# Fitting an antibody to a DUF2218 domain

How can a binder satisfy exposed strand backbone, nonpolar side chains and charges of both signs at once? That is the problem posed by this site on a DUF2218 domain-containing protein from an unclassified Rathayibacter. Polar groups give up water when covered and need new partners, while nonpolar groups need a close fit.

Target sequence: MIALRADVGGLDSRALPELLRRLRRHRHVQVGGRQWIAVLPEVGSVLLTDGAELVLDVLVERRALLPIVIDALEAELRRDGFRERLALRWSTPDAVPVPFR

Starting antibody Fv: VH: DVQLQESGPSLVKPSQTLSLTCSVTGDSITVFEWSWIRKFPGNRLEYMGYVINEENINYNPSLKSRISITRDTSKNQYYLDLNSVTTEDTATYYCANLVQYYWGQGTLVTVSA VL: DIVLTQSPATLSVTPGNSVSLSCRASQSVGSFLHWYQQKSHESPRLLIKAASTRMSGIPSRFSGSGSGTDFTLSINSVETEDFGMYFCQQNLTDNDTFGGGTKLEIK

Predicted structure:
């Protein structure tokens, strides 16, 4: 299992809540005050953390799936007019976030 | 633009440790996967292993007893150590990111008495 | 290990003609098969990922097909800049393997 993180930047105060609402139209549960687990197409379960930026955390079963999951997340995040406004910063942190443990 | 540059000795004696550095600019080595690949004389490519982070490191089983891949995130560098080399380890060594498909230029290392 | 067998070892072609390069896996790799070009004194360049997805900036004369064990790289109307080595690579497992390569050379 590999932890994959995306930090979503480049969105103003109107666009970030709009993106978060769109992501939560998928099947989801709230797991904290500003955290949800949503089931996204072709990705599976994603931890959404709403803070200074939107942070997405995903567990990837094997490394060969990293490019596939990255492509699927980018496609989902850049839908419906967010294409040019998003700045994605990827990382592979050592530890998984608490809600996935 | 992401750039990878291999550095280290071009000549190593048998039984010594081959140590190479990959210096990365334009992206952080905390992002995705960082690999070592070598090309032998005769154009055969061999995947040596990867580091994603300290919890996700993997080595080619044929090298597992002699290889170490490590990183220093403060220098944005990752390293290859290959112990107990023989002339069979003479090759061009590449560092690469195989998630974003970046390759270094390669460095020829000759193992010779 | 998953063995990738490329054929032919050398392929001589007149520019303008079309060619196909074969890669056969010893066991199924699904679509986790990738094609690289390597010219003299250059690092490998990814042409096709995941059997059939052409990378940005790669000319449309390059295409990939196949899944499982049998894969083909096709080059329609070979140009002089296409000569060099071509490798397939699998990454289904954590132990990637490469094919032995096909040398594409001028006839």
């Amino acid at each position: 299992m590999i932890a994959l993180r995306a930090d979503v930047g480049g969105l103003d105060s109107r666009a970030l809540p709009e993106l978060l609402r769109r992501l939560r139209r998928h099947r989801h549960v709230q797991v904290g005050g500003r955290q949800w687990i949503a089931v996204l197409p072709e990705v599976g379960s994603v931890l959404l953390t709403d803070g200074a930026e939107l942070v997405l955390d995903v567990l990837v079963e094997r490394r060969a799936l990293l490019p596939i999951v990255i492509d699927a997340l980018e496609a989902e995040l850049r839908r419906d007019g967010f294409r040019e406004r998003l700045a994605l910063r990827w990382s592979t942190p050592d530890a998984v976030p608490v809600p996935f443990r | 633009d992401v750039q990878l540059q291999e550095s280290g000795p071009s000549l190593v004696k048998p039984s010594q440790t081959l140590s190479l550095t990959c210096s990365v600019t334009g992206d952080s080595i905390t992002v995705f996967e960082w690999s070592w690949i070598r090309k032998f004389p005769g154009n055969r490519l061999e995947y040596m292993g990867y580091v994603i982070n300290e919890e996700n490191i993997n080595y080619n089983p044929s090298l597992k007893s002699r290889i170490s891949i490590t990183r220093d995130t403060s220098k944005n560098q990752y390293y290859l150590d290959l112990n107990s080399v023989t002339t069979e380890d003479t090759a061009t060594y590449y560092c690469a990111n195989l998630v974003q498909y970046y390759w270094g230029q390669g460095t020829l290392v000759t193992v010779s008495a | 290990d998953i063995v990738l067998t490329q054929s032919p070892a050398t392929l001589s072609v007149t520019p303008g003609n079309s060619v196909s390069l074969s890669c056969r896996a010893s066991q199924s790799v699904g679509s986790f098969l990738h094609w690289y070009q390597q010219k003299s004194h250059e690092s490998p360049r990814l042409l096709i990922k995941a059997a059939s997805t052409r990378m940005s900036g790669i000319p449309s004369r390059f295409s990939g097909s196949g899944s499982g064990t049998d894969f083909t790289l096709s080059i329609n109307s070979v140009e002089t800049e296409d000569f060099g080595m071509y490798f397939c690579q699998q990454n289904l497992t954590d132990n990637d393997t490469f094919g032995g390569g096909t040398k594409l050379e001028i006839k």

All structures and binding outcomes here come from a structure prediction model, and none is measured experimentally.

Binder residues are marked HC (heavy chain) or LC (light chain), and unmarked residues belong to the target. Numbering is sequential along each chain, not by an antibody scheme. The site includes a helical stretch from R63 to E74, strands around I2 and W90, and a loop from T92 to D94. Each step mutates the best design so far and is compared with it.

## Step 1: LC F32W, L92I and D94A

LC F32, in CDR-L1, lies against helical A64, L65 and I68. In CDR-L3, LC L92 grazes R62 and A64, and LC D94 rests on R63.

Predicted binding is greatly reduced, and the mutations are dropped. The model cannot place the antibody reliably. Tryptophan may crowd the helix, but the three changes cannot be separated.

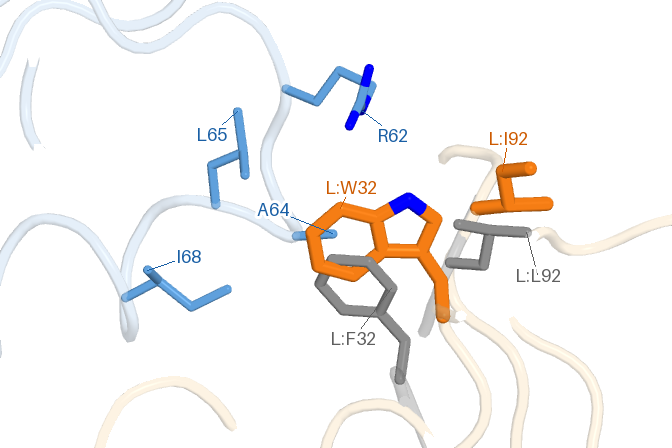
LC F32W and L92I near R62, A64, L65 and I68, with old side chains gray, new ones orange and target residues blue. The close-ups each come from a single predicted structure, whose polar contacts are dashed; the text goes by what most predictions agree on, which may be fewer bonds.

## Step 2: HC V31H, LC F32E and LC N91L

HC V31, in CDR-H1, touches W90. LC F32 covers the helix, while LC N91 brushes R63 and A64.

The modelled interface deteriorates sharply, so the starting design stays. No dependable pose emerges. One plausible cost is putting glutamate's charge against nonpolar side chains.

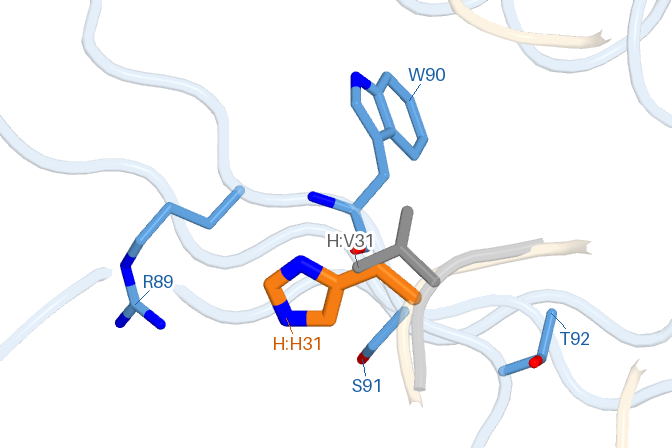
HC V31H beside R89, W90, S91 and T92.

## Step 3: HC F32H, LC K49Y and LC T93E

HC F32 sits against L4, I70 and W90. Framework residue LC K49 forms a salt bridge with D71, and the LC T93 backbone hydrogen-bonds to R63.

The set is computed to be unfavorable and is discarded. Its placement is uncertain, but histidine is more polar than phenylalanine and tyrosine cannot form the salt bridge, so either could contribute.

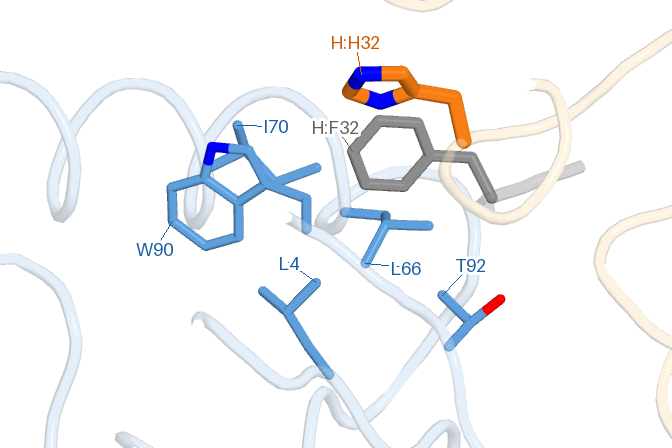
HC F32H among L4, L66, I70, W90 and T92.

## Step 4: HC E54Y, HC N56Y and LC T93D

In CDR-H2, HC E54 lies near the like charge of D94, and HC N56 skims M1 and I2. LC T93 bonds to R63 through its backbone.

This variant is less likely to bind, by the model, and is set aside. With no trustworthy pose, the contacts offer no explanation.

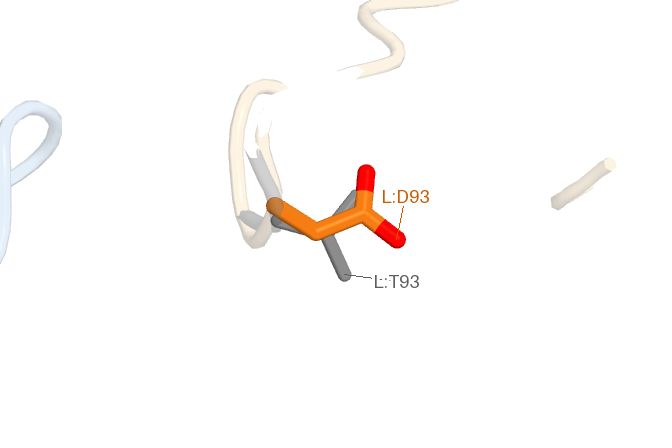
LC T93D, with no target residue near enough to draw.

## Step 5: HC I29V and E54I

HC I29, in CDR-H1, has no lasting target contact. HC E54 faces the negative charge of D94.

The modelled interface improves, and both mutations are carried forward. HC V29 still makes no steady contact, while HC I54 lies against D94 and bonds to it through the backbone. LC L92 gains a backbone hydrogen bond to R62 as LC T93 loses its bond to R63. A closer fit at D94 may help, perhaps with less repulsion, though neither mutation is isolated.

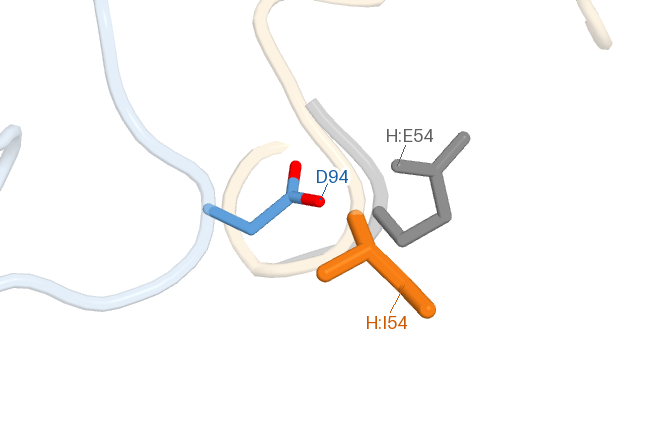
HC E54I next to target D94.

## Step 6: HC Y50L, HC E55D and LC T93F

HC Y50, in CDR-H2, leans on R63. HC E55 only brushes D94, as LC T93 does R63.

The combination is predicted to be severely damaging and is not kept. The pose becomes unreliable. An aromatic ring can interact favorably with arginine's charge, and leucine offers no substitute, which may matter here.

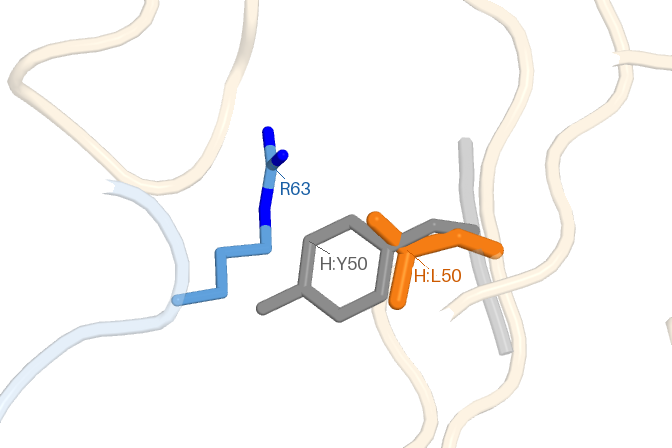
HC Y50L beside R63.

## Step 7: HC Y50K, HC I54T and LC F32P

These residues meet separate parts of the site: HC Y50 touches R63, HC I54 meets D94, and LC F32 covers A64, L65 and I68.

Predicted binding is much reduced, leaving the step 5 design in place. The model settles on no convincing arrangement. Lysine could repel R63, and proline could distort CDR-L1 while removing its aromatic contact.

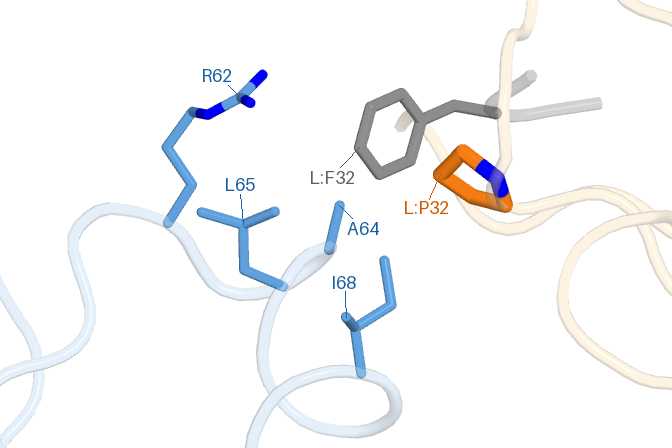
LC F32P near R62, A64, L65 and I68.

## Step 8: HC Y50Q, LC F32M and LC D94W

HC Y50 and LC F32 present their rings to R63 and the neighboring helix surface. LC D94 now only grazes R63.

By the model, this variant is far less likely to bind, and it is dropped. Its position is unresolved. Flexible, neutral side chains may replace the rings poorly, though the added tryptophan could also interfere.

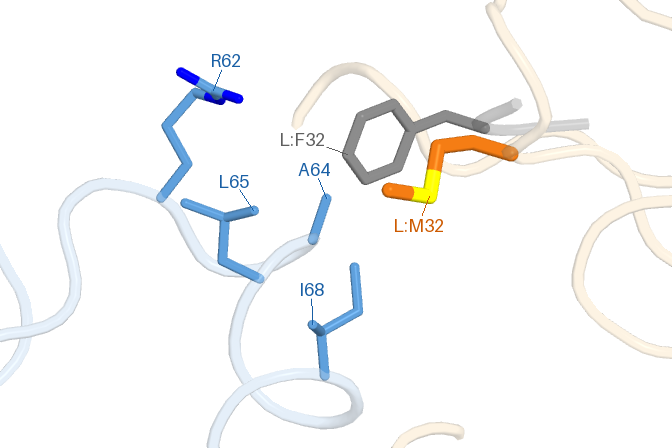
LC F32M near R62, A64, L65 and I68.

## Step 9: HC T30N, N53A and N56V

The HC T30 backbone bonds to T92. HC N53 hydrogen-bonds to the backbone of T92 and P93 and touches D94, while HC N56 lightly meets M1 and I2.

These changes are computed to be strongly unfavorable and are discarded. No reliable complex results. Alanine cannot make side-chain hydrogen bonds, so the target loop may lose a polar partner.

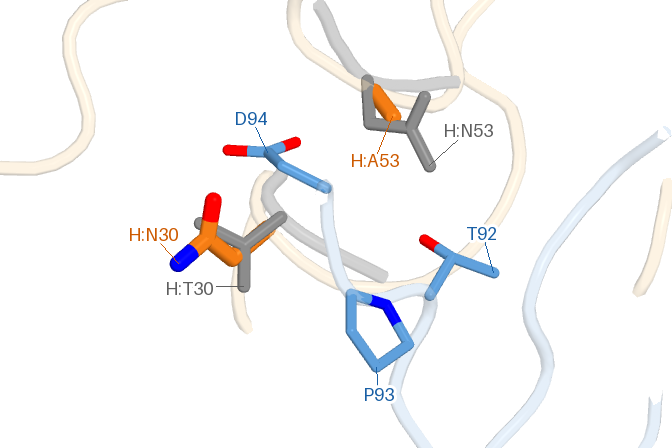
HC N53A and T30N beside T92, P93 and D94.

## Step 10: LC L92K and T93N

LC L92 bonds to R62 through its backbone, and LC T93 makes glancing contact with R63.

Predicted binding is essentially unchanged, so the step 5 design remains. Both contacts persist, and LC F32 also reaches R62. The tolerance probably arises because a backbone bond asks little of the side chain.

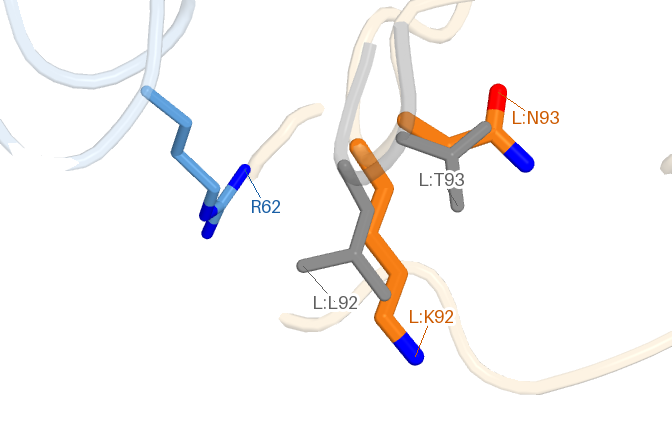
LC L92K and T93N near R62.

## Step 11: HC L98M, LC N91G and LC D94L

HC L98, in CDR-H3, and LC D94 both brush R63. LC N91 skims R63 and A64.

The modelled interface deteriorates, and the set is not retained. LC L94 rests against R63, but HC M98 and LC G91 lose touch with it. Hydrogen bonds appear at M1, R63 and T92, while LC F32 leaves L65 and LC L92 loses its bond to R62. Glycine may loosen CDR-L3, although these mixed changes give no clear cause.

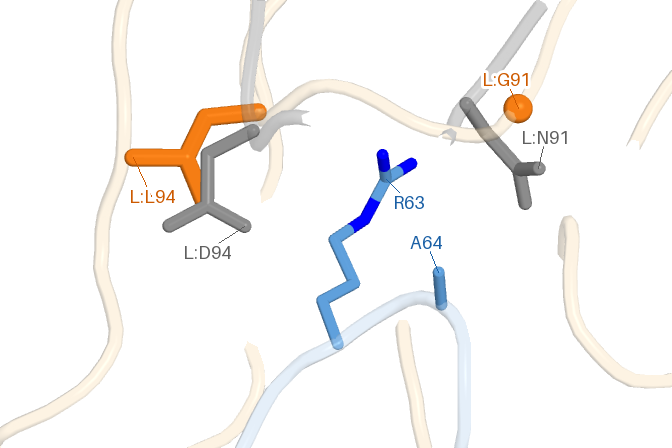
LC N91G and D94L near R63 and A64.

## Step 12: HC I52L, HC V99I and LC F32T

HC I52, in CDR-H2, contacts I2 and T92. HC V99, in CDR-H3, touches L66, and LC F32 spans A64, L65 and I68.

The trio is predicted to be highly damaging and is dropped. HC L52 keeps its partners and HC I99 adds P67, but LC T32 merely grazes A64, and HC Y47 loses a hydrogen bond to R63. Uncovering the helix is a likely cost. Every replacement of LC F32 so far has accompanied a large predicted loss, always alongside other mutations.

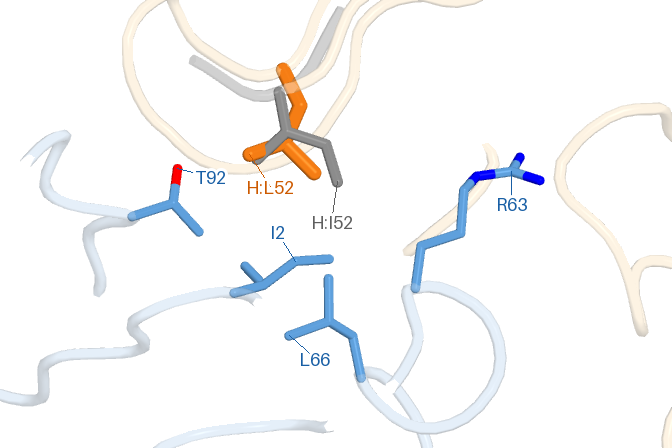
HC I52L among I2, R63, L66 and T92.

## Step 13: HC I54K, HC L98M and LC N91Q

HC I54 lies against D94 and bonds to it through the backbone. HC L98 lightly touches R63, and LC N91 brushes R63 and A64.

Predicted binding is improved, and all three mutations join the best design so far. Each position keeps its contacts. HC N56 gains a hydrogen bond to the M1 backbone, and LC T93 regains its bond to R63. These bonds may explain the gain. Lysine could also complement D94, but no salt bridge appears between them.

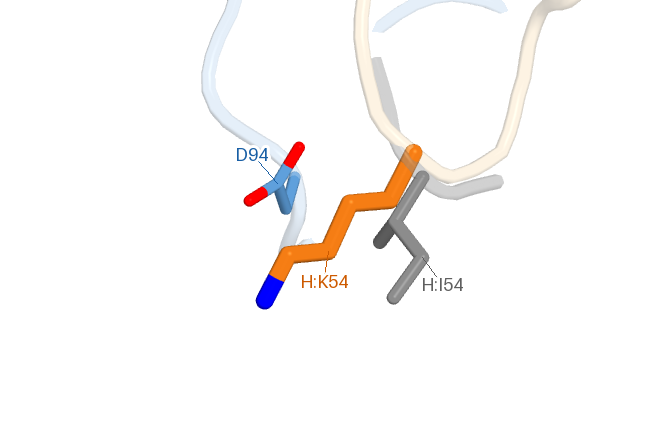
HC I54K next to target D94.

## Step 14: HC V31N, W34A and Y50E

HC V31 lies against W90 and S91. HC W34, also in CDR-H1, has no steady target contact, and HC Y50 rests on R63.

The modelled interface improves greatly, and all three are carried forward. HC E50 keeps the contact with R63 and adds a salt bridge, while HC E33 gives up its own. Glutamate supplies an opposite charge that leucine, lysine and glutamine could not, a plausible reason it suits this position.

CDR-H1 also rearranges. HC N31 pairs backbone to backbone with T92, and the HC E33 backbone bonds there too, replacing bonds from HC T30 and HC F32. HC F32 now lies against S91 and T92. HC A34 stays out of contact but may permit the shift, so no single mutation earns the credit.

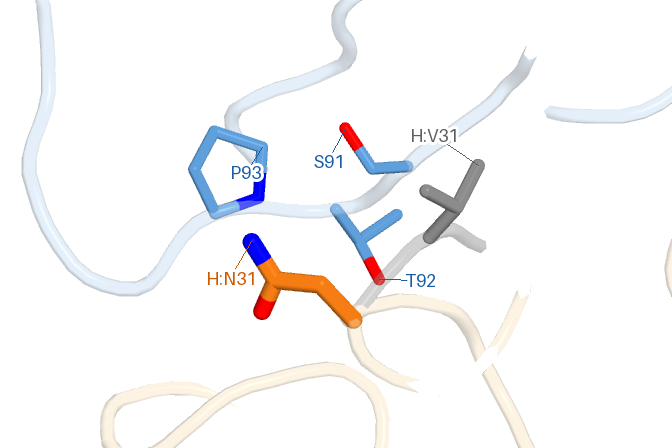
HC V31N near S91, T92 and P93, with the old binder laid onto the new pose.

## Step 15: HC N53S, HC Y101H and LC D94N

HC N53 touches P93 and D94 and bonds to the P93 backbone. HC Y101, in CDR-H3, meets P67, and LC D94 grazes R63.

The mutations are predicted to be tolerated, without a clear gain, so the step 14 design stays. HC S53 only skims the loop, HC H101 leaves P67, and LC N94 still brushes R63. New backbone bonds from HC S28 and HC T30 to W90, and a bond from HC R71 to T92, may compensate.

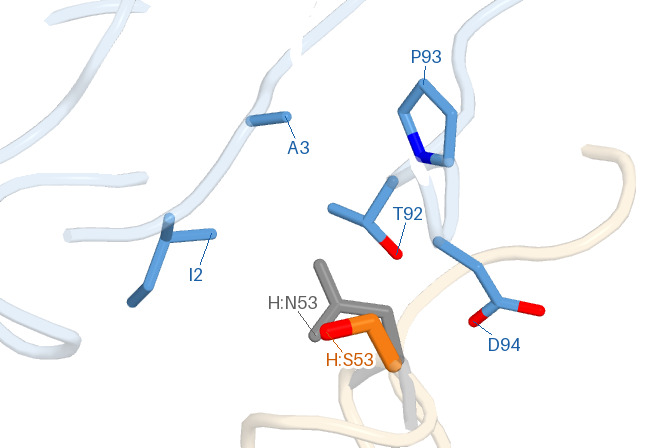
HC N53S near I2, A3, T92, P93 and D94.

## Step 16: HC M98L and LC K49E

HC M98 makes light contact with R63, and LC K49 forms its salt bridge with D71.

This pair is computed to be unfavorable and is discarded. HC L98 keeps the light contact, but LC E49 puts a negative charge beside D71. At T92, HC R71 gains a bond and HC E33 loses one. Turning attraction into repulsion is the likeliest cause of the decline.

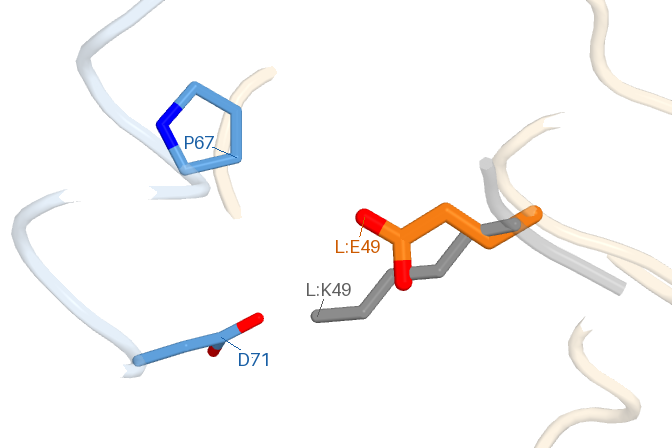
LC K49E near P67 and D71.

## Step 17: HC F32H and Y101E

HC F32 nestles against I70, W90, S91 and T92, while HC Y101 touches P67.

Predicted binding is sharply reduced, and neither mutation is kept. HC H32 touches W90 and bonds to its backbone but loses the other partners. HC E101 leaves P67. Despite new contacts from HC N31 and HC M98, HC I52 slips off L66 and HC N56 off I2. As step 3 also suggests, histidine seems a poor match for this largely nonpolar patch, though the glutamate may share responsibility.

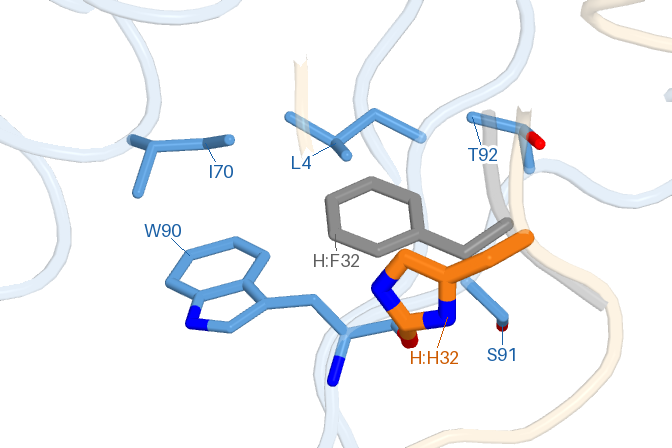
HC F32H among L4, I70, W90, S91 and T92.

## Step 18: HC N31G, HC K54E and LC L92N

All three residues make backbone hydrogen bonds: HC N31 with T92, HC K54 with D94, which it also lies against, and LC L92 with R62.

Predicted binding is about unchanged, and the step 14 design is retained. Every one of those bonds survives, although HC E54 brings like charge back beside D94. HC V29 gains R89, and HC I52 loses L66. Backbone placement apparently matters more here than side-chain identity, which cautions against explaining steps 5 and 13 by charge alone.

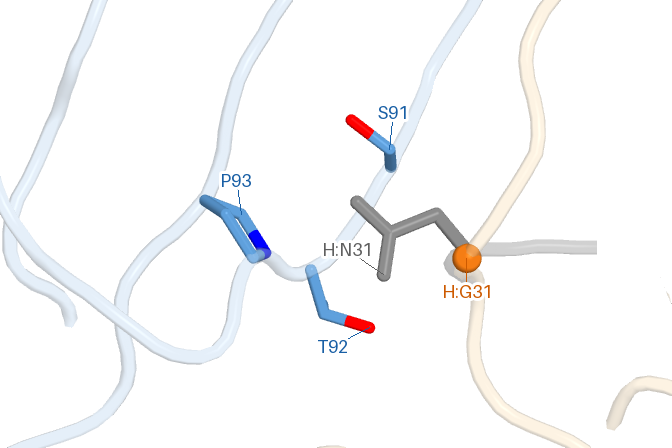
HC N31G near S91, T92 and P93.

## The resulting design

The best design overall comes from step 14. It carries HC I29V, V31N, W34A, Y50E, E54K and L98M, plus LC N91Q. Its interface is confidently modelled, and it is far more likely to bind than the starting design, by the model.

Final sequence: VH: DVQLQESGPSLVKPSQTLSLTCSVTGDSVTNFEASWIRKFPGNRLEYMGEVINKENINYNPSLKSRISITRDTSKNQYYLDLNSVTTEDTATYYCANMVQYYWGQGTLVTVSA VL: DIVLTQSPATLSVTPGNSVSLSCRASQSVGSFLHWYQQKSHESPRLLIKAASTRMSGIPSRFSGSGSGTDFTLSINSVETEDFGMYFCQQQLTDNDTFGGGTKLEIK

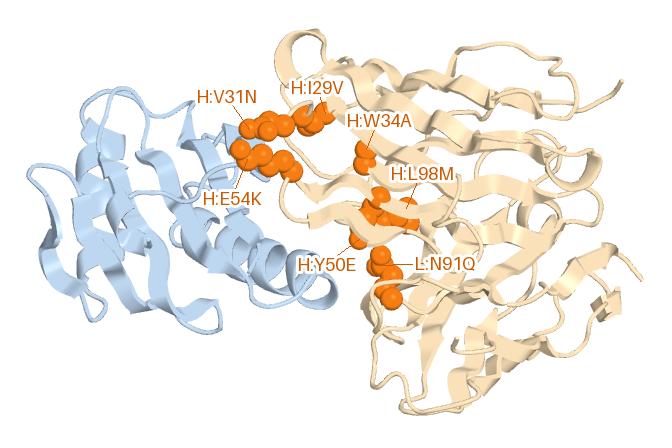
The whole final complex, with the target pale blue, the binder pale orange and side chains that differ from the start shown as orange spheres.

## What this target wants

The predictions favor opposite charges facing the helix: HC E50 and LC D96 against R63, and LC K49 against D71. They also favor nonpolar cover, with HC F32 against I70 and W90, LC F32 against A64 and I68, HC I52 against I2 and L66, and HC V99 against L66 and P67.

The T92 to D94 loop is held by hydrogen bonds from CDR-H1 and CDR-H2, and by framework HC R71, which also forms a salt bridge with D94. HC 31, HC 54 and LC 92 bond through their backbones and accept some side-chain variety.

The predictions disfavor replacing either phenylalanine at position 32, placing an acid at LC 49, or using leucine, lysine or glutamine at HC 50. Because every step changes several residues together, these preferences remain inferences.